Designing a nanobody against a DUF3568 family protein

The target was a DUF3568 family protein from Planctomycetota, possibly one domain of it: MKTRIIWAALLSTVALAPLGCKTTIVDPVSQSRATYRMGKLTAEEPREIDAVYTASEQAMSELGLKVVQRTKDALQAELVARDAQDKKVSVKLLSITKDTTRVTIDISPVEKAQRIHSAIRDNLGL

The starting nanobody, numbered sequentially like the target rather than by an antibody scheme: QVQLVESGGGLVQAGGSLRLSCAASGFLDGVINYGWYRQAPGKEREFVAAIFVSDDSTYYADSVKGRFTISRDNAKNTVYLQMNSLKPEDTAVYYCAVHKLPLYNPAEYDEYWGQGTQVTVSS

This is the structural model for those sequences.
């Protein structure tokens, strides 16, 4: 059952974060958790790296991001893309266990990172 | 700063066994996984096996499943690769690698490599 995330719900946790510290972001429908700090959104997903890589590539394509670099092995991966203003976006993946992948999305502001993260989770069925 | 030193390589006949060791030293806080990779002459480096620090789960390349076993000894900060039923196709330089979360920027990770150890399997 696919959960639709409304834009108003994505703003609720950012306003409570202490200045200069990491920000915990909770999607109220899916209960997913991410941390945003220094221009990077980080989350751990209960999926193996191959599945997360495919979901990430699909998410970037769906959001109109042009992937310009791809690296991938069994323990880590990176997708680098450009948006319509030629700004760099990266998604880095690291295997934490064989079934858990850490995702790092490097883009500002946090709302853009959240859109990519939500699309990745949708593509993973999460 | 992490240093990795591989040992245990050598010349062995097909069907034989070798055990590789990877001794890790330096600042090891934040290590997430240990991996073994190999590179044969004229080929790209390829993944062999990994062990994950959080739960000791393991993952193997299809070409080595059932023949190779990765393990670690946390007290010695050492990771092992037991290689059984060796084939000439296993001939390569074997590298140990580590991925680690740095204390100062936990949204990134660092990657460290050993210098490699030669394994030669004769027919």
């Amino acid at each position: 059952m696919k959960t639709r995330i409304i834009w108003a719900a994505l703003l609720s946790t950012v306003a409570l974060a202490p200045l200069g510290c990491k920000t915990t972001i909770v999607d109220p429908v899916s209960q997913s958790r991410a941390t945003y700090r220094m221009g990077k959104l980080t989350a751990e997903e209960p999926r193996e790296i191959d599945a997360v890589y495919t979901a990430s590539e699909q998410a970037m394509s769906e959001l109109g991001l042009k992937v310009v670099q791809r690296t991938k092995d069994a323990l880590q991966a990176e997708l680098v893309a450009r948006d319509a203003q030629d700004k760099k976006v990266s998604v880095k993946l690291l295997s934490i266990t064989k079934d858990t992948t850490r995702v790092t999305i490097d883009i500002s502001p946090v709302e853009k990172a959240q859109r990519i993260h939500s699309a990745i989770r949708d593509n993973l069925g999460l | 700063q992490v240093q990795l030193v591989e040992s245990g390589g050598g010349l062995v006949q097909a069907g034989g066994s070798l055990r590789l060791s990877c001794a890790a030293s330096g600042f090891l806080d934040g290590v997430i996984n240990y991996g073994w990779y190999r590179q044969a002459p004229g080929k790209e480096r390829e993944f062999v096996a990994a062990i994950f620090v959080s739960d000791d789960s393991t993952y193997y390349a299809d070409s080595v499943k059932g023949r190779f076993t990765i393990s670690r000894d946390n007290a010695k900060n050492t990771v092992y690769l037991q290689m059984n039923s060796l084939k000439p196709e296993d001939t390569a330089v074997y590298y140990c690698a580590v991925h680690k979360l740095p204390l100062y920027n936990p949204a990134e990770y660092d990657e460290y490599w050993g210098q490699g150890t030669q394994v030669t399997v004769s027919s």

Every structure and every effect on binding described here was computed, and none was measured.

The first candidate carried F52Q, in the binder's CDR2. The thing to know about this replacement is that it left the predicted interaction about the same. Phe52 had lain against the target's Leu75 and the stretch from Ser95 to Lys98. Glutamine kept only the packing on Thr97 but hydrogen-bonded to Ser95, which may have offset the lost surface. The starting design remained the running best.

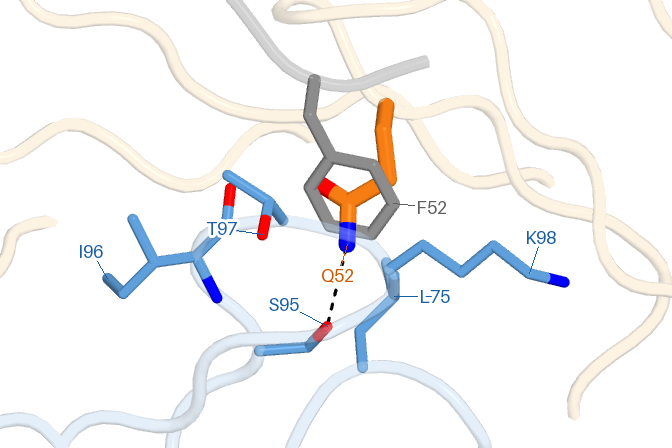
F52Q near the target's Leu75 and Ser95 to Lys98, with the old side chain gray, the new one orange and target residues blue. Only one of the repeated predictions is pictured each time, with dashes for its possible hydrogen bonds; the text follows the consensus of the predictions, so the two can differ.

Next came I32W in CDR1, with L101M and E111K in CDR3. Relative to the running best, they greatly weakened the predicted association. Trp32 still met the target's Ile96, and Met101 reached it too, while Lys111 made no steady contact. But the binder shifted, losing hydrogen bonds from its Asn33 to the target's Ser95 backbone and from its Tyr37 to the target's Asp73. Tryptophan's bulk was one possible cause.

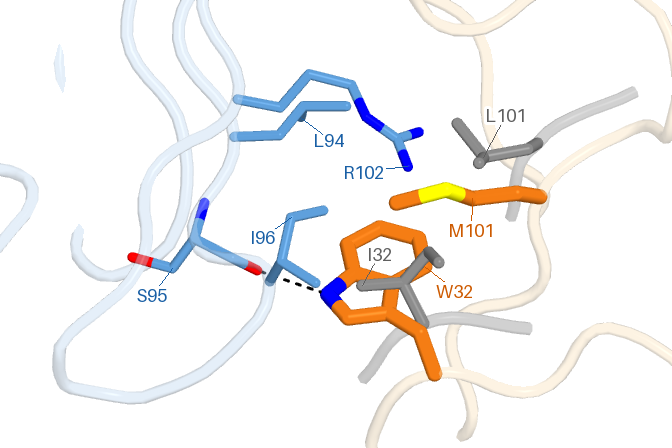
I32W and L101M near the target's Ile96 and Arg102.

Then came I32M with two CDR2 replacements, F52W and Y59F. Our model estimated that they sharply diminished binding. The original residues had rested on the target's Ile96, its Leu75 and Ser95 to Lys98, and its Ala74, respectively. The variant could not be placed reliably, so there were no new contacts to explain the loss.

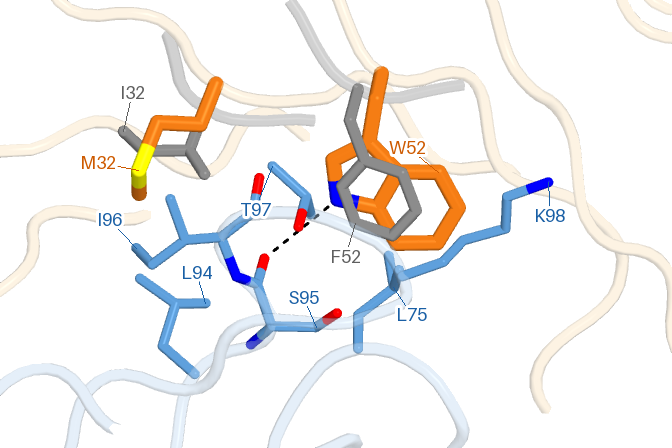
F52W and I32M near the target's Leu75 and Leu94 to Lys98.

With A107G in CDR3, the binder was predicted to hold the target much as before. Glycine gave up alanine's packing on the target's Lys40 but kept the backbone hydrogen bond to its Thr104. The methyl group therefore seemed dispensable, though removing it earned no place in the running best.

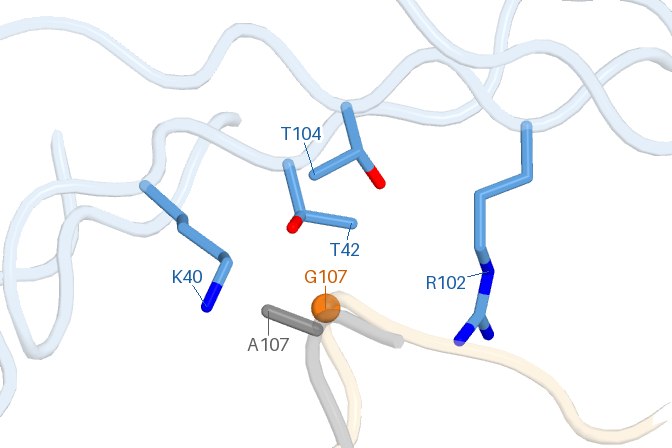
A107G near the target's Lys40 and Thr104.

The thing to know about S57Y, in CDR2, is that it severely weakened the predicted interaction. Ser57 had only grazed the target's Thr97 and Lys98, and with tyrosine no dependable binding arrangement emerged. Perhaps this edge of the interface had no room for a large ring.

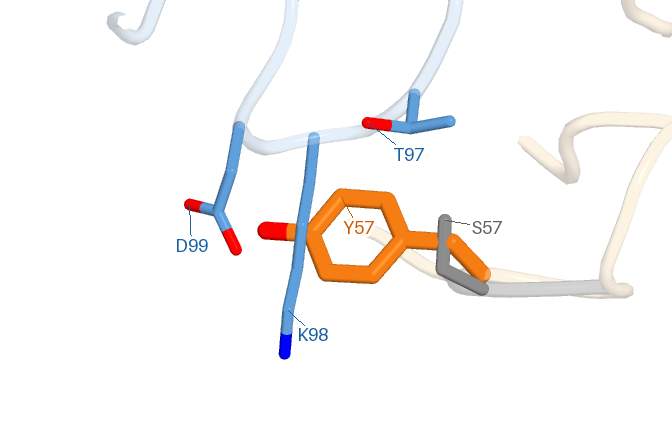
S57Y, laid onto the earlier design's pose, near the target's Thr97, Lys98 and Asp99.

Relative to the running best, the CDR3 pair P106W and A107T scarcely altered the predicted association. Trp106 kept proline's backbone hydrogen bond to the target's Arg102 and added packing there and on Thr35 and Thr42. Thr107 still leaned on the target's Lys40 but lost the bond to its Thr104. Gain and loss may have cancelled, and neither replacement was kept.

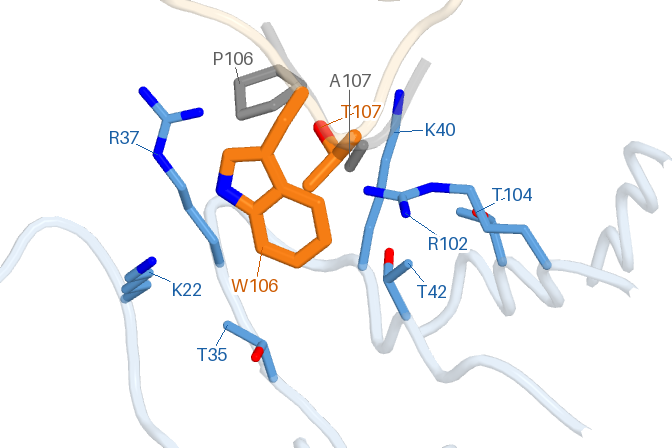
A107T and P106W near the target's Thr35, Lys40, Thr42, Arg102 and Thr104.

For I32V, in CDR1, our model estimated a boost in binding. Isoleucine had packed on the target's Ile96, whereas valine, one carbon smaller, reached both Ile96 and Leu94. The binder's Leu101 also settled onto Leu94. A compact hydrophobic side chain apparently let the loops sit more snugly on this strand. This candidate became the running best.

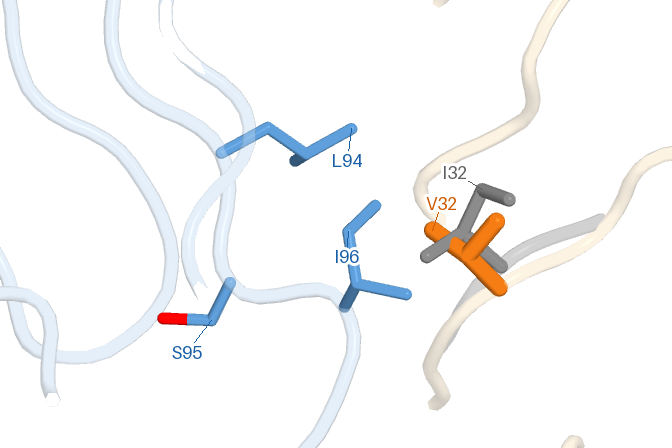
I32V near the target's Leu94, Ser95 and Ile96.

With G35V, F52W and N105E added, one in each CDR, the binder was predicted to bind more loosely. Val35 pressed on the target's Leu75, which glycine had hardly reached. Trp52 kept phenylalanine's contacts and added hydrogen bonds to the target's Ser95, while Glu105, like asparagine, stayed peripheral. However, the binder's Val32, Tyr37 and His99 lost their packing on the target's Leu94, Leu75 and Gln76, respectively. Added bulk may have displaced existing contacts.

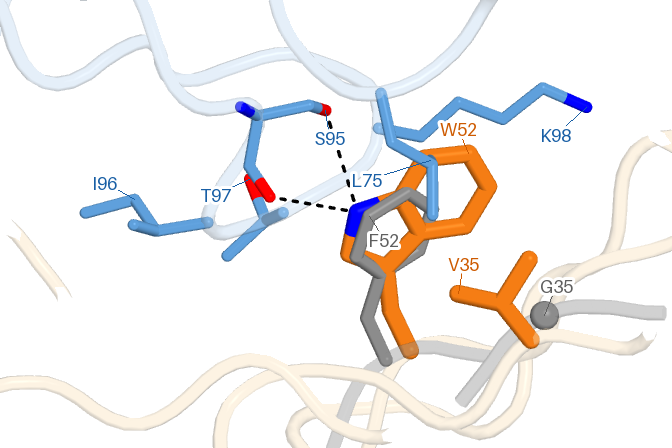
F52W and G35V near the target's Leu75 and Ser95 to Lys98.

Another candidate combined N33F and Y34F in CDR1 with Y104E in CDR3. The thing to know is that it weakened the predicted interaction. Phe33 packed on the target's Leu75 and Leu94 but could not make asparagine's hydrogen bond to Ser95. Phe34 had no steady contact, and Glu104 retained the backbone bond to the target's Arg37. The binder's Tyr37 also let go of the target's Asp73. Hydrophobic contact seemed a poor exchange for those hydrogen bonds.

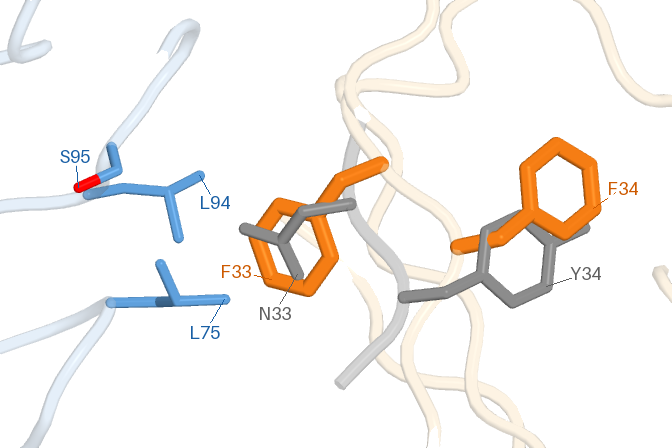
N33F and Y34F near the target's Leu75, Leu94 and Ser95.

Relative to the running best, K100E and P102D in CDR3 strengthened the predicted association. Neither position touched the target steadily before or after, and some packing elsewhere was lost, so the contacts did not explain it. The more negative loop might have suited the target's nearby lysines and arginines, or it might have changed shape. Both replacements joined Val32 in the running best.

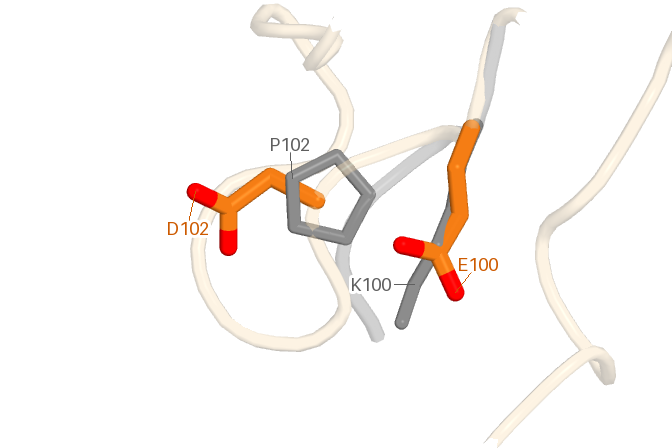
K100E and P102D, with no target residue close enough to be drawn.

Our model estimated that F52K in CDR2, with Y104R and Y109W in CDR3, greatly diminished binding. Lys52 hydrogen-bonded to the target's Ser95 but gave up all the ring's packing. Arg104 kept the backbone bond to the target's Arg37, and Trp109 kept the bond to its Gln76 while lying along Lys92 to Leu94. Since glutamine at 52 had shed packing harmlessly, the added positive charge was a plausible suspect, though it was not tested separately.

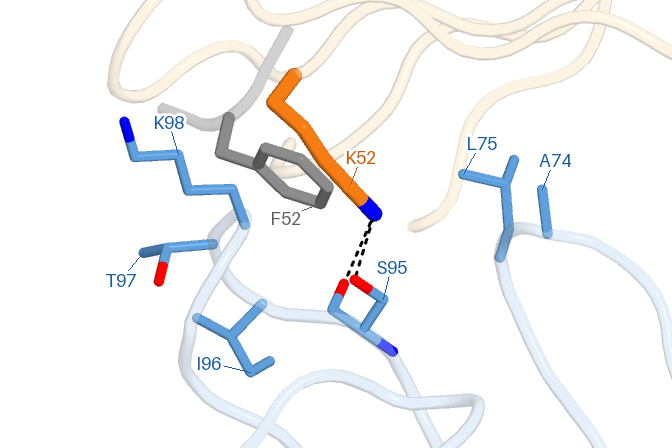
F52K near the target's Leu75 and Ser95 to Lys98.

With A50F in CDR2, the binder was expected to bind far more loosely. Alanine had sat against the target's Leu75, and phenylalanine reached Ala74 as well. But the binder shifted, and its Asn33 and Tyr37 lost their hydrogen bonds to the target's Ser95 and Asp73. The ring probably acted as a wedge where a methyl group had fitted.

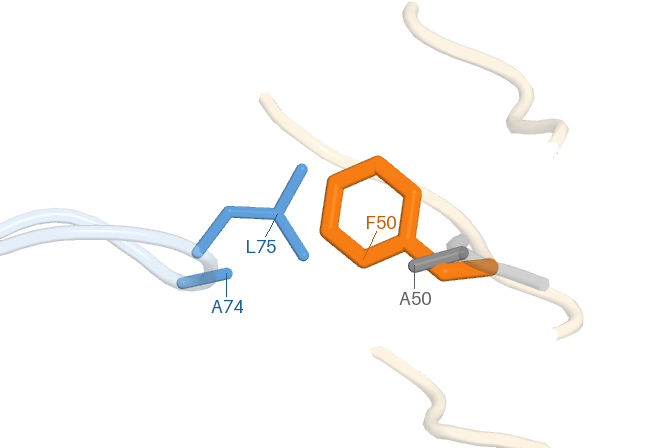
A50F near the target's Ala74 and Leu75.

The thing to know about P106E, in CDR3, is that it left the predicted interaction essentially alone. Glutamate kept the backbone hydrogen bond to the target's Arg102 and added a salt bridge to it. Such pairs can gain little when they compete with water, which may have been the case here. Proline stayed.

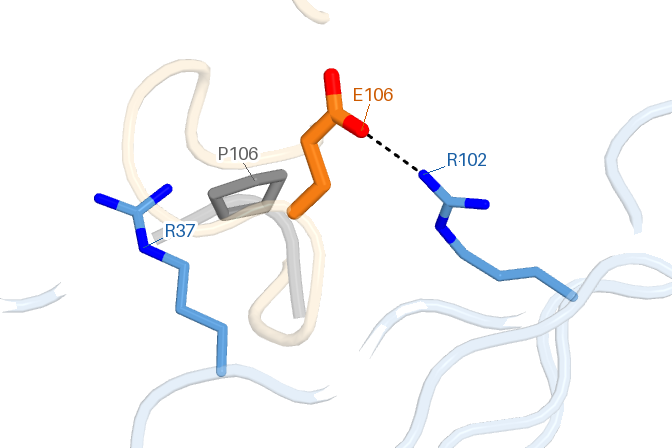
P106E near the target's Arg37 and Arg102.

Relative to the running best, D55I and T58E in CDR2, with L101Y in CDR3, greatly weakened the predicted association. Asp55 had packed on the target's Thr97, Thr58 had skimmed its Lys98, and Leu101 had rested on its Arg102. No trustworthy complex emerged for the variant, leaving the cause unresolved.

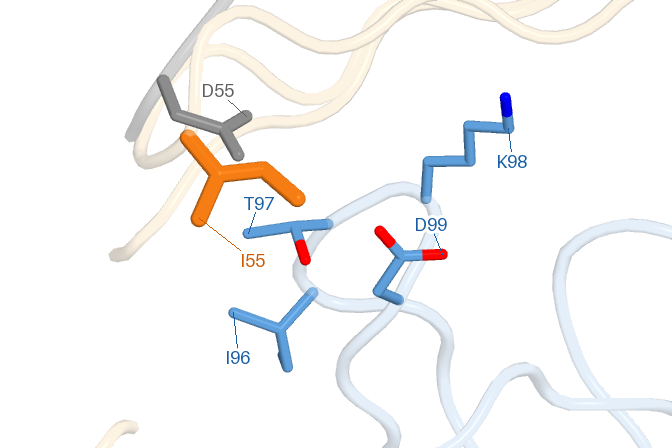
D55I, laid onto the earlier design's pose, near the target's Ile96 to Asp99.

Our model estimated that F52Y, T58V and Y59F, all in CDR2, made little difference to binding. Tyr52 preserved phenylalanine's packing and hydrogen-bonded to the target's Ser95. Val58 and Phe59 only brushed the target's Lys98 and Ala74, much like their predecessors. These conservative replacements appeared tolerable together, but were not carried forward.

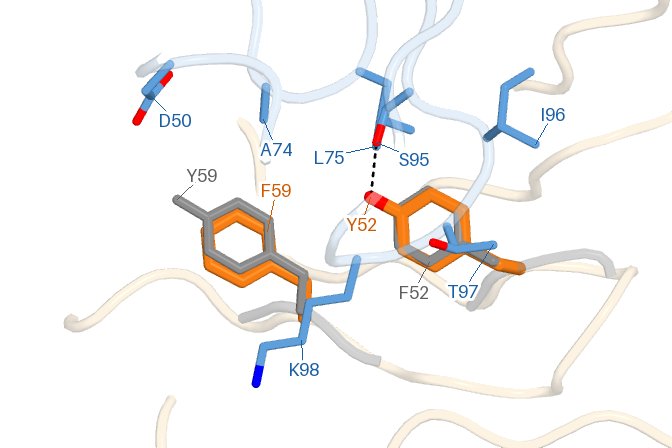
F52Y and Y59F near the target's Ala74, Leu75 and Ser95 to Lys98.

With N33K, F52L and E108Y, spanning the three CDRs, the binder was predicted to bind much more loosely. It could not be positioned with confidence. The replacements removed the asparagine bonded to the target's Ser95, the ring lying on that strand, and the glutamate that formed salt bridges with the target's Lys40 and Lys92. Any of these losses could have contributed.

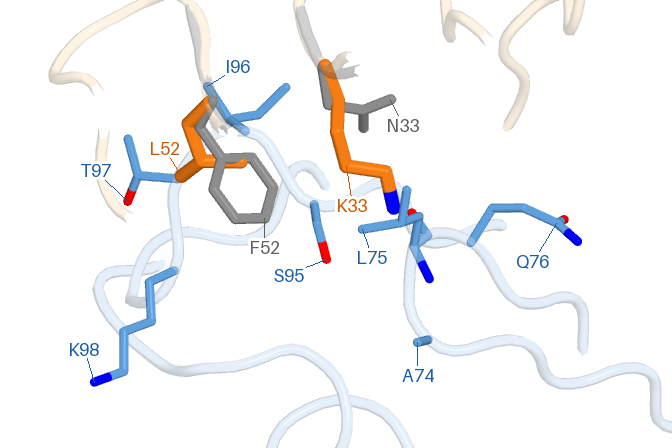
F52L and N33K, laid onto the earlier design's pose, near the target's Leu75 and Ser95 to Lys98.

The thing to know about V32Y, in CDR1, is that it weakened the predicted interaction. Tyrosine kept valine's contact with the target's Ile96 but lost Leu94, and the hydrogen bonds to the target's Ser95 and Asp73 disappeared. This echoed the candidate containing Trp32, now with a single replacement, and suggested that a large ring kept the binder from seating properly.

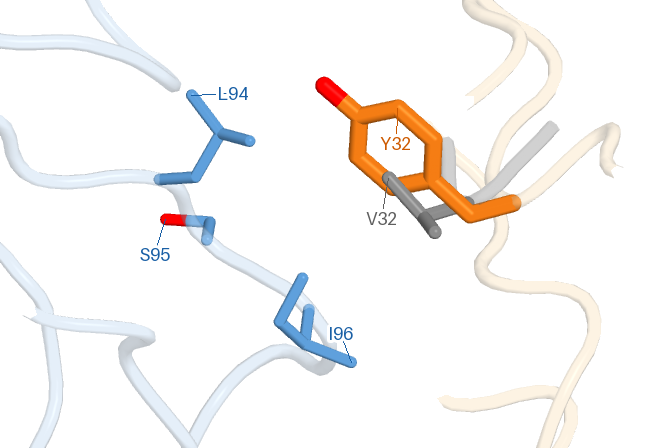
V32Y near the target's Leu94, Ser95 and Ile96.

Relative to the running best, S54A and S57G in CDR2, with N105D in CDR3, strengthened the predicted association. Ala54 remained marginal, and Gly57 gave up a hydrogen bond that serine had by then formed to the target's Lys98 backbone. Asp105 made a salt bridge with the target's Lys40, where asparagine had merely grazed Arg37. The binder's Tyr59 gained packing on Lys98, and its Glu108 on Lys40, although its Tyr104 lost the bond to Arg37. The salt bridge was an appealing explanation, but the credit belonged to the group, and all three were kept.

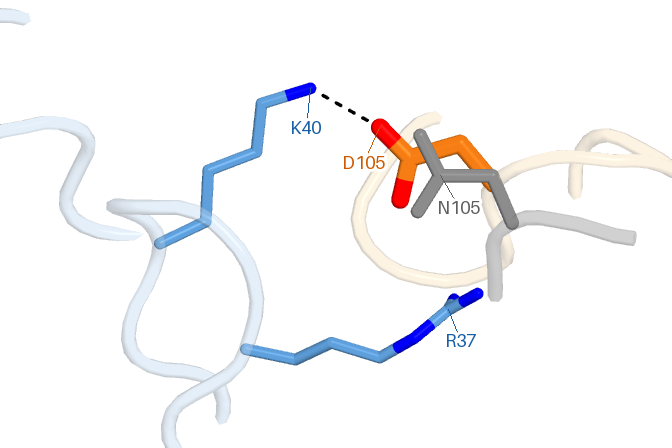
N105D near the target's Arg37 and Lys40.

That candidate was the overall best, predicted to bind far better than the start, with a confidently modelled interface. It carried I32V, S54A, S57G, K100E, P102D and N105D.

Its sequence was: QVQLVESGGGLVQAGGSLRLSCAASGFLDGVVNYGWYRQAPGKEREFVAAIFVADDGTYYADSVKGRFTISRDNAKNTVYLQMNSLKPEDTAVYYCAVHELDLYDPAEYDEYWGQGTQVTVSS

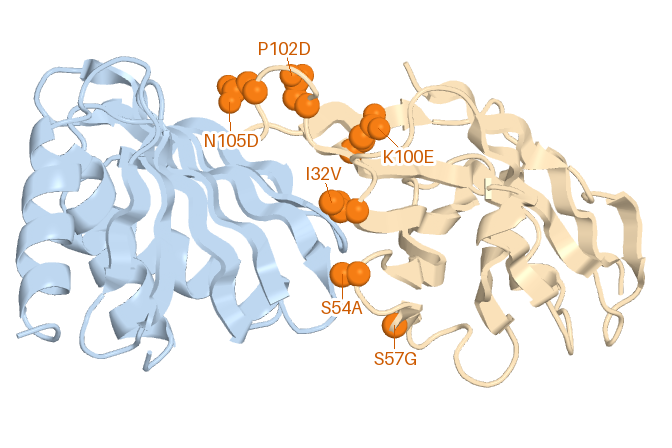
The whole final complex, with the target pale blue, the binder pale orange and the side chains that differ from the start as orange spheres.

So what did this target want? The predictions favored a close fit around its Leu75, Leu94 and Ile96. On the binder, that meant a compact hydrophobic residue at 32 and a small one at 50, with Phe47, His99 and Tyr109 supplying further packing. Position 52 was more forgiving: phenylalanine covered the target's Ser95 to Lys98, but glutamine was tolerated, as was tyrosine within a group. The binder's Asn33 and Tyr37 looked like polar anchors, since their bonds to the target's Ser95 and Asp73 repeatedly vanished in poorer candidates.

Toward the target's basic residues, the predictions favored an acidic CDR3, with Asp105 and Glu108 pairing with Lys40, Glu108 also with Lys92, and Glu100 and Asp102 making no steady contact. Binder positions 106 and 107 contributed backbone hydrogen bonds and accepted some variation, though an extra salt bridge at 106 brought no gain. The clearest things to avoid were large rings at binder positions 32, 50 and 57. Added positive charge also looked unfavorable, although it only ever arrived alongside other changes.